The target is a glutaredoxin family protein from Bacillus.

Target sequence: MLVVLYSDDNCFYCQKQKEWFDAQNVEFDERDISKEKNLKEVQQLGAIGVPFTVIYKEYETIKISGLNYKKLKKHLGLV

Starting nanobody (VHH), with sequential residue numbering: QVQLQESGGGLVQPGGSLRLSCAASGTTDGLYAMGWYRQAPGKERELVASIFGDDSTLYAESVEGRFTISRDNVKNTLYLQMNSLKPEDTAMYYCRDFIRGSWGQGTQVTVSS

Predicted complex (target, then binder):
Amino acid sequence: MLVVLYSDDNCFYCQKQKEWFDAQNVEFDERDISKEKNLKEVQQLGAIGVPFTVIYKEYETIKISGLNYKKLKKHLGLV
Amino acid sequence: QVQLQESGGGLVQPGGSLRLSCAASGTTDGLYAMGWYRQAPGKERELVASIFGDDSTLYAESVEGRFTISRDNVKNTLYLQMNSLKPEDTAMYYCRDFIRGSWGQGTQVTVSS
């Protein structure tokens, strides 16, 4: 399972999302959208803003816009 | 629509090398987040390497230092260079386009003495 967070350093909710992942002991890979290639990549995923989380499972891809802890808990197998 | 076609698999002795290719065809704005997976008989498909739009890469611990993922956006082709191959690397290898959700049909790699 691969967890990718698209974020911006000047984004308050991105900081909250990272704090939540750390508190839940969720490993994630951060992609800084200030880099043009990462911005284009997240736009190809259909994102209109950050934070934007993608969970790559074996046969399933889950895309989560913003701080949606209920959906995150469901797809990360957290209580 | 993007179609993915793997090639370059085969039979190799332990310690040998192979280079897998994954050619993308159809309408595309270039390749972004891509990955290689493998599936051994009776096992679940596992992610072995990924590459992102900024060329950053991630590897499974079992292949780190031996495998190298790369991408050529002029040729719309993803590569996996596999060095120091071991019997446990025997599997069907699949490429995946993470953006479009597309999978290739796979190429077999067999490492046997």

All structures and binding outcomes here are computed predictions rather than measurements.

## Step 1: F98M

Binder Phe98, in CDR3, packs against Tyr56 on a target strand. Due to F98M, the predicted interaction is greatly reinforced, and the variant becomes the template.

Met98 keeps that packing and adds a backbone hydrogen bond to Tyr56. Binder Gln39, Leu58 and Ile99 gain contacts with target Tyr59, Leu2 and Glu41 respectively, while binder Arg45 and Arg96 let go of target Glu58 and Lys57. Flexible methionine may let the whole interface settle better.

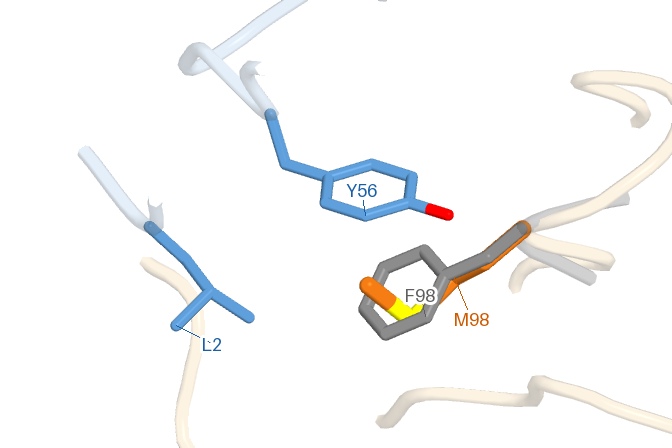
F98M beside target Leu2 and Tyr56, with the old side chain gray, the new one orange and target residues blue. In every panel, a dashed line is a polar contact in that particular model; the text goes by what most predictions agree on, which may be fewer bonds.

## Step 2: G53R

Binder Gly53, in CDR2, hydrogen-bonds through its backbone to Glu41 on a target helix. Annotation for G53R: predicted to be strongly affinity-reducing. The template stays.

No reliable pose emerges. Arginine could in principle pair with Glu41, but a long cation may be crowded and repelled by target Lys37 and Lys40.

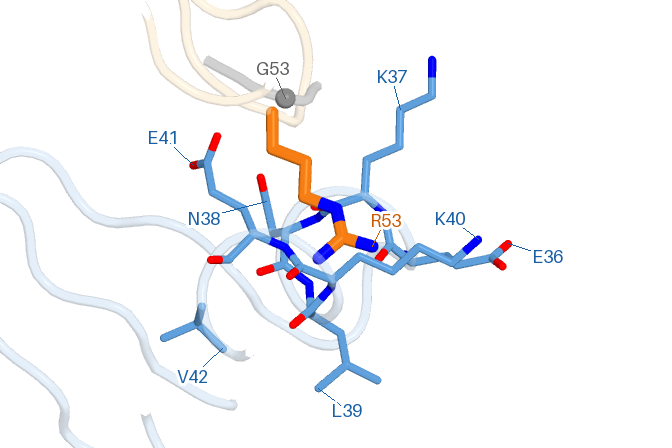
G53R overlaid on the template's pose, with target residues Glu36 through Val42.

## Step 3: M98L

Binder Met98 packs against target Tyr56 and forms a backbone hydrogen bond with it. Our model estimates that M98L diminishes binding, so methionine stays.

Leu98 keeps the same contacts, leaving no clear local explanation. Elsewhere, bonds to target Glu58 and Lys57 return, but contacts with Tyr59 and binder Asp54's salt bridge to target Arg31 are lost. The branched side chain may seat the binder differently.

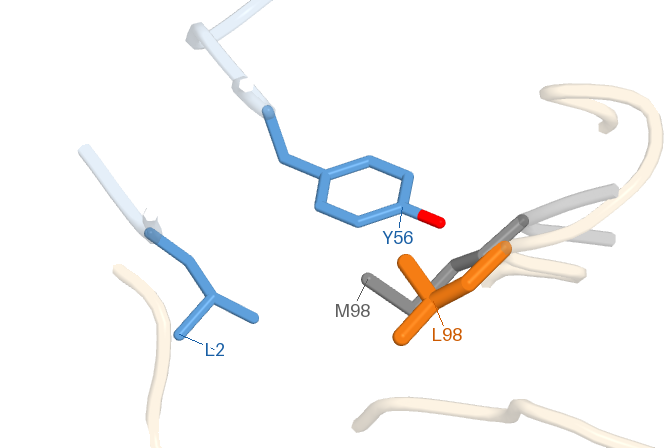
M98L with target Leu2 and Tyr56.

## Step 4: D54E

Binder Asp54, in CDR2, forms a salt bridge with target Arg31, and both packs against and hydrogen-bonds to Asn38. Per the model, binding after D54E moves sharply downward relative to the template, which is retained.

The complex cannot be placed with confidence. Since the charge is unchanged, the extra methylene probably carries the carboxylate out of position.

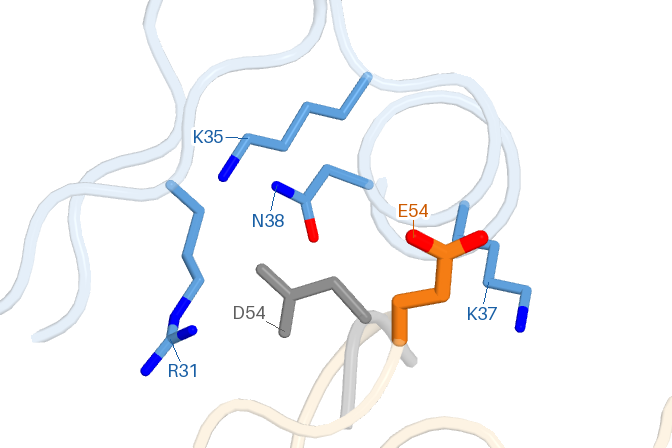
D54E superimposed on the template's pose, near target Arg31, Lys35, Lys37 and Asn38.

## Step 5: F52V

Binder Phe52, in CDR2, lies against target Val4, Arg31 and Glu41, spanning strands and helix. Due to F52V, the predicted interaction is severely undermined, and the mutation is dropped.

The model finds no convincing arrangement. Valine is hydrophobic but presumably cannot cover the surface that the flat ring does.

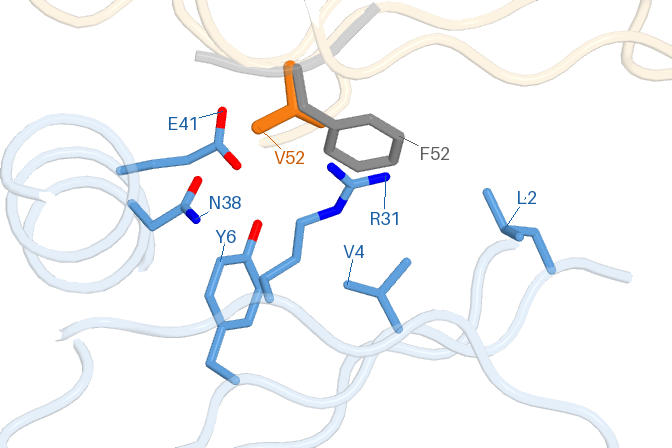
F52V placed on the template's pose, with target Leu2, Val4, Tyr6, Arg31, Asn38 and Glu41.

## Step 6: S50A

Binder Ser50, in CDR2, only grazes target Leu2. Annotation for S50A: predicted to be roughly affinity-neutral. The template keeps serine.

Ala50 makes no consistent contact with the target, and the missing hydroxyl appears to have contributed little.

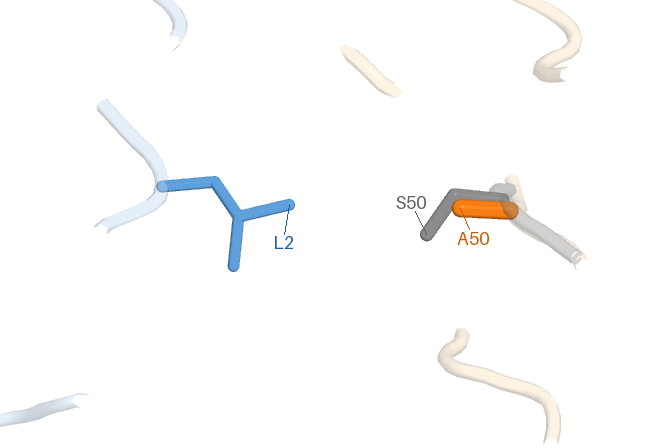
S50A next to target Leu2.

## Step 7: Y32M

Binder Tyr32, in CDR1, rests on Lys40, Glu41 and Gln44 of the target helix. Our model estimates that Y32M boosts binding, and it joins F98M in the template.

Met32 packs against the same residues. Hydrogen bonds from binder Asp29 and Arg100 to target Gln44 disappear, as does the one from binder Asp54 to target Asn38. The contacts therefore do not explain the gain, though methionine may conform better to the aliphatic stems of these polar side chains.

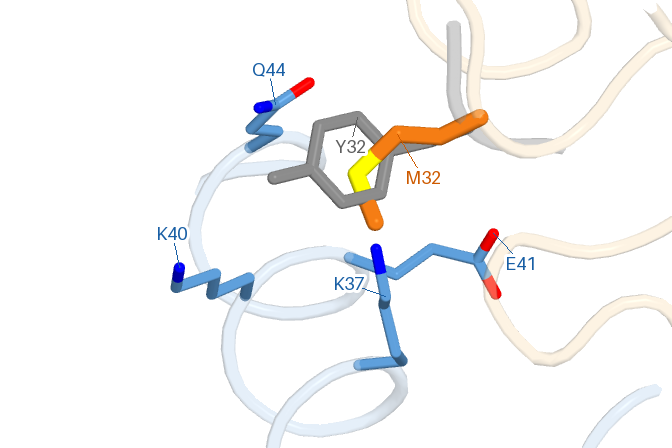
Y32M with target Lys37, Lys40, Glu41 and Gln44.

## Step 8: L58I

Binder Leu58, in CDR2, packs against Leu2 and Asp29 on the target's strands. Per the model, binding after L58I moves neither appreciably up nor down, and the template is unchanged.

Ile58 reaches the same partners, suggesting that the position of the branch matters little at this size.

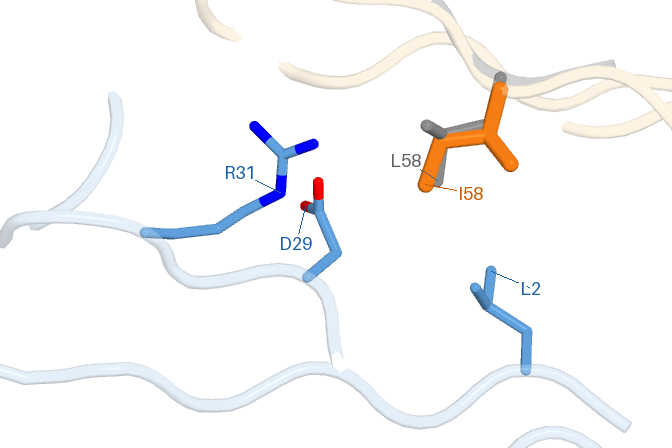
L58I with target Leu2, Asp29 and Arg31.

## Step 9: L58A

The template's Leu58 covers target Leu2 and Asp29. Due to L58A, the modelled interaction is heavily undermined, so leucine remains.

Ala58 hardly reaches either residue. Binder Phe52 picks up contact with Leu2, but this apparently cannot compensate for the gap left by a lone methyl group.

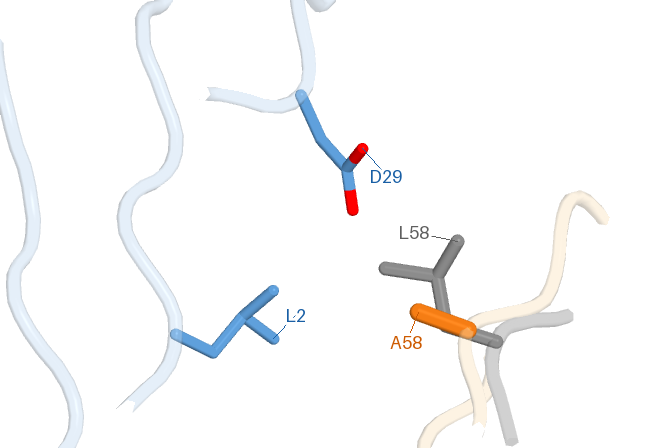
L58A with target Leu2 and Asp29.

## Step 10: G53K

Binder Gly53 contacts target Glu41 through a backbone hydrogen bond. Annotation for G53K: predicted to be strongly affinity-reducing. The mutation is not kept.

As with arginine, no dependable pose is found. A long, positive side chain seems poorly suited to this lysine-bearing stretch of helix.

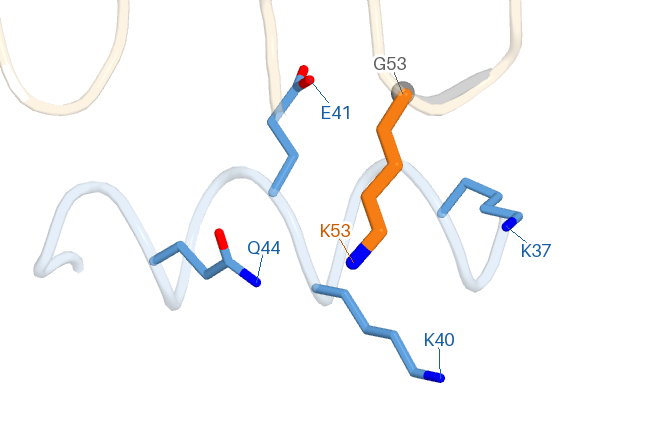
G53K overlaid on the template's pose, with target Lys37, Lys40, Glu41 and Gln44.

## Step 11: L58Y

Binder Leu58 sits against target Leu2 and Asp29. Our model estimates that L58Y diminishes binding, and the template stands.

Tyr58 packs against Leu2 but loses Asp29. Binder Phe52 gains contact with Leu2, and binder Asp54 trades its salt bridge with target Arg31 for a hydrogen bond to Asn38. The rigid ring may be nudging CDR2 out of place.

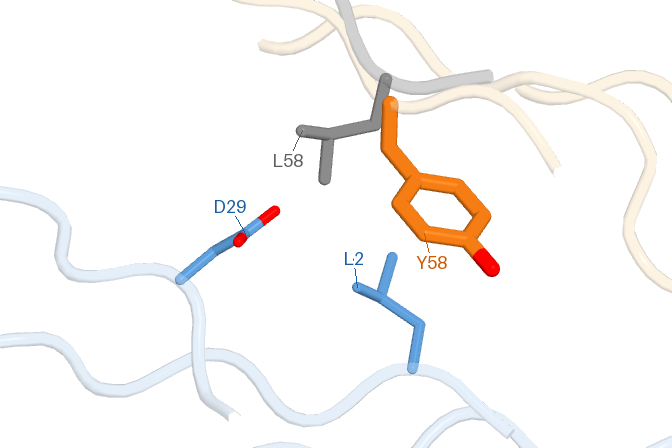
L58Y with target Leu2 and Asp29.

## Step 12: D54K

In the current template, binder Asp54 pairs with target Arg31 in a salt bridge. Per the model, binding after D54K moves steeply downward, so aspartate stays.

No trustworthy pose results. Charge reversal would remove the bridge and put a cation near target Arg31 and Lys37. Together with D54E, this suggests that both charge and length matter.

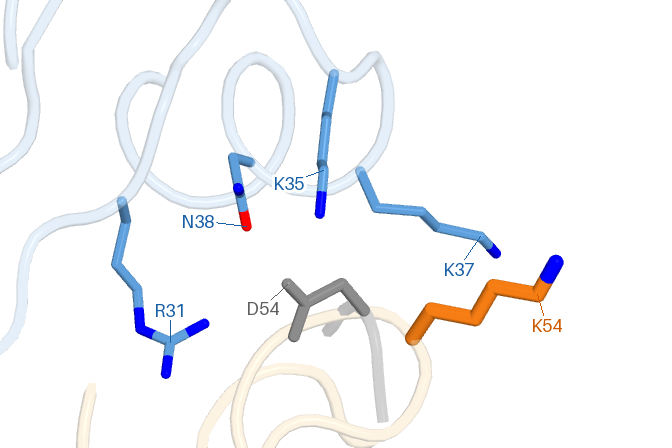
D54K superimposed on the template's pose, near target Arg31, Lys35, Lys37 and Asn38.

## Step 13: F52L

The ring of binder Phe52 contacts target Val4, Arg31 and Glu41. Due to F52L, the predicted interaction is badly undermined, and phenylalanine is retained.

The binder's placement is again uncertain. Leucine is larger than valine but still lacks a broad aromatic face, which may be what fits against Arg31 and its neighbors.

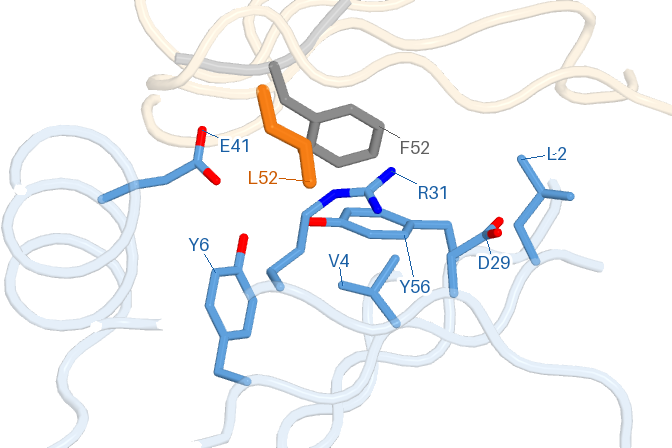
F52L with target Leu2, Val4, Tyr6, Asp29, Arg31, Glu41 and Tyr56.

## Step 14: G53N

Binder Gly53 offers only its backbone hydrogen bond to target Glu41. Annotation for G53N: predicted to be affinity-enhancing. The template now carries Y32M+G53N+F98M.

Asn53 preserves that bond, adds one to the backbone of target Lys37, and packs against Lys37 and Glu41. Binder Asp54 also gains packing with Lys37, and framework Trp103 with target Tyr59. A short, neutral amide can apparently engage the helix where long cations cannot.

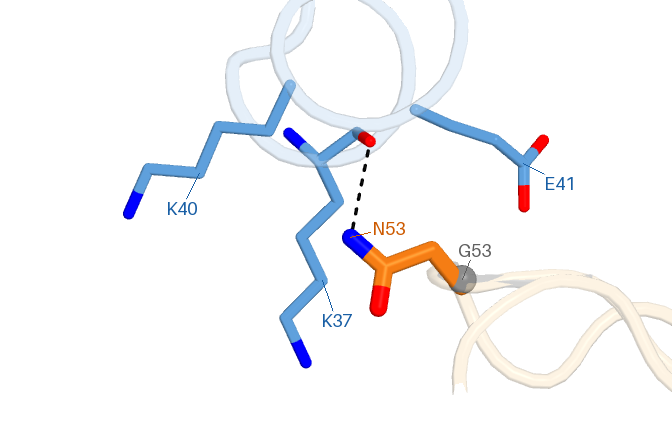
G53N with target Lys37, Lys40 and Glu41.

## Step 15: L58G

Binder Leu58 still packs against target Leu2 and Asp29. Our model estimates that L58G greatly diminishes binding, and it is set aside.

No credible pose remains. Glycine removes the side chain altogether and may loosen the backbone, consistent with the need for bulk suggested by alanine.

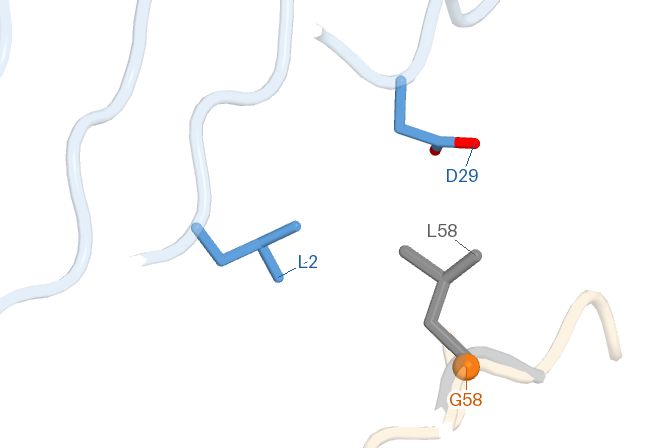
L58G placed on the template's pose, with target Leu2 and Asp29.

## Step 16: L58K

Binder Leu58 presents a nonpolar side chain to target Leu2 and Asp29. Per the model, binding after L58K stays about level with the template, which keeps leucine.

Lys58 packs against Asp29 without forming a salt bridge, and no longer packs against Leu2. Its long stem may supply enough bulk, with the nearby acid accommodating its charge. Every variant here that matches leucine retains the Asp29 packing.

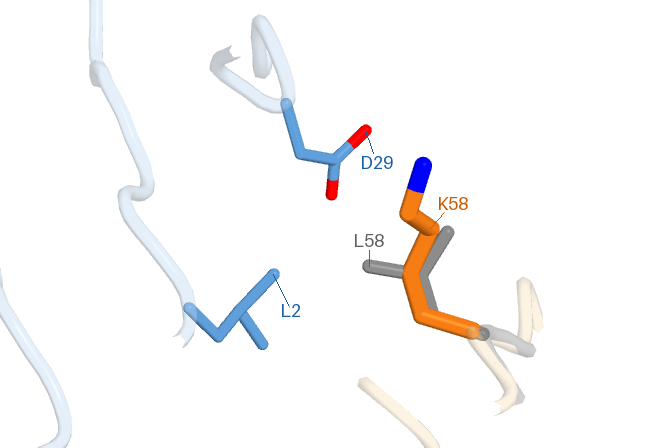
L58K with target Leu2 and Asp29.

## Step 17: R96N

Binder Arg96, in CDR3, hydrogen-bonds to target Thr61 and the backbone of Tyr59. Due to R96N, the predicted interaction is severely undermined, so arginine stays.

Asn96 has no stable target contact, and the binder shifts. Binder Met32 loses target Lys40 and Glu41, and binder Ala33 loses its backbone bond to Glu41. Asparagine is probably too short to reach the target loop, whose anchoring may steady CDR1 as well.

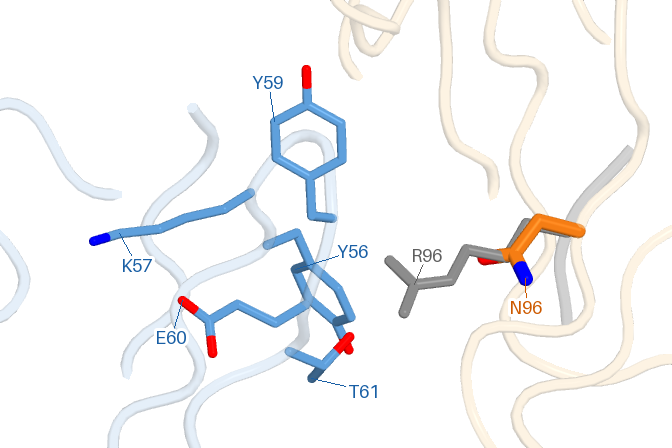
R96N with target Tyr56, Lys57, Tyr59, Glu60 and Thr61.

## Step 18: M32N

Binder Met32 lies along target Lys40, Glu41 and Gln44. Annotation for M32N: predicted to be affinity-reducing. Methionine is kept.

Asn32 gives up that packing for a hydrogen bond to Gln44, which binder Asn53 now also bonds. Binder Ala33 and Ile99 lose contacts with Glu41, and Asn53 loses its bond to the backbone of target Lys37. Covering the helix seems to be worth more than bonding to Gln44.

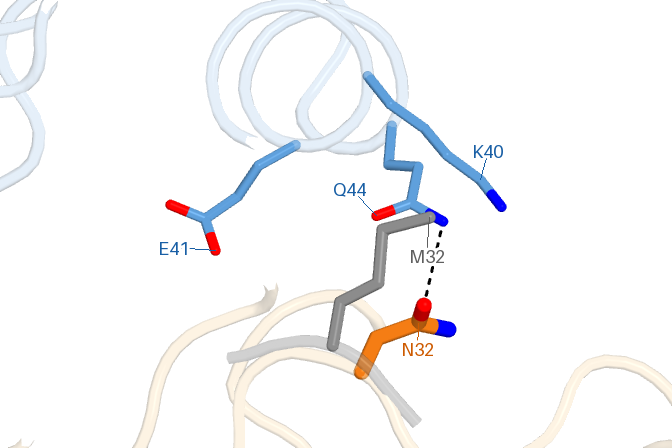
M32N with target Lys40, Glu41 and Gln44.

## Step 19: F52I

Binder Phe52 remains packed against target Val4, Arg31 and Glu41. Our model estimates that F52I sharply diminishes binding, leaving the template as it is.

Like valine and leucine, isoleucine yields no well-defined pose. Hydrophobicity alone appears insufficient without the ring's size and shape.

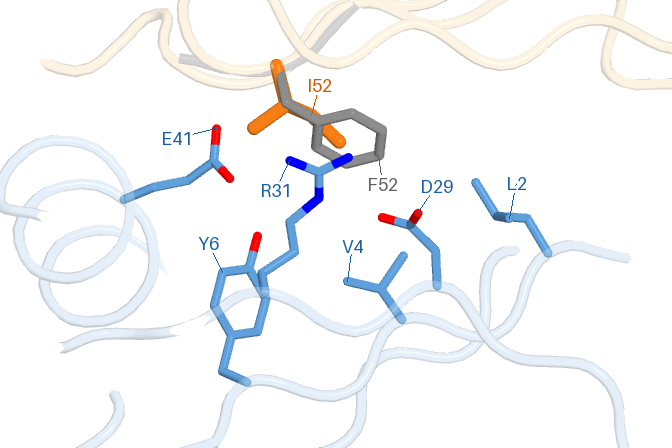
F52I overlaid on the template's pose, with target Leu2, Val4, Tyr6, Asp29, Arg31 and Glu41.

## What the target wants from a binder

The best design is Y32M+G53N+F98M. It has a confidently modelled interface and is predicted to bind far better than the starting nanobody.

Final sequence: QVQLQESGGGLVQPGGSLRLSCAASGTTDGLMAMGWYRQAPGKERELVASIFNDDSTLYAESVEGRFTISRDNVKNTLYLQMNSLKPEDTAMYYCRDMIRGSWGQGTQVTVSS

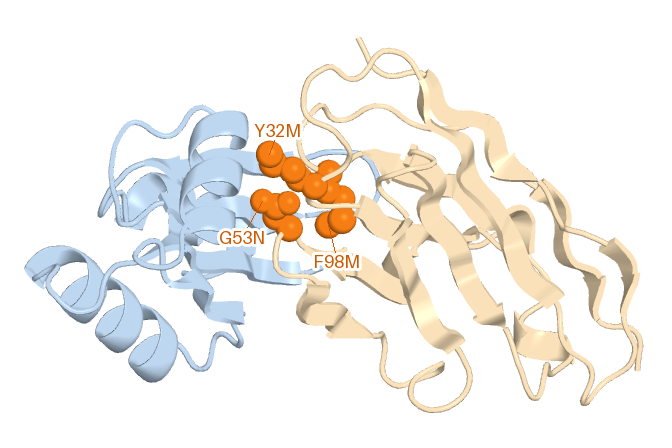
The final complex, with the target pale blue, the binder pale orange and the mutated side chains as orange spheres.

At the target's strands, the predictions favor binder Phe52 against Val4 and Arg31, and the short, acidic Asp54 paired with Arg31. Binder position 58 needs a reasonably large, nonaromatic side chain that reaches target Asp29: leucine, isoleucine and lysine perform similarly. Binder position 50 accepts serine or alanine.

Along the target helix, the predictions favor flexible, nonpolar packing from binder Met32 and a small, neutral hydrogen-bonding group at binder Asn53. Binder Ala33 and Ile99 also contact this helix, though neither is varied here. At the target's Tyr56 to Thr61 segment, methionine is preferred at binder position 98, with the long Arg96 anchoring the loop.

The predictions argue against aliphatic replacements for binder Phe52, long cations at 53, and lengthening or reversing the charge of Asp54. They also disfavor tiny residues or tyrosine at 58, asparagine at 32 or 96, and phenylalanine or leucine in place of Met98.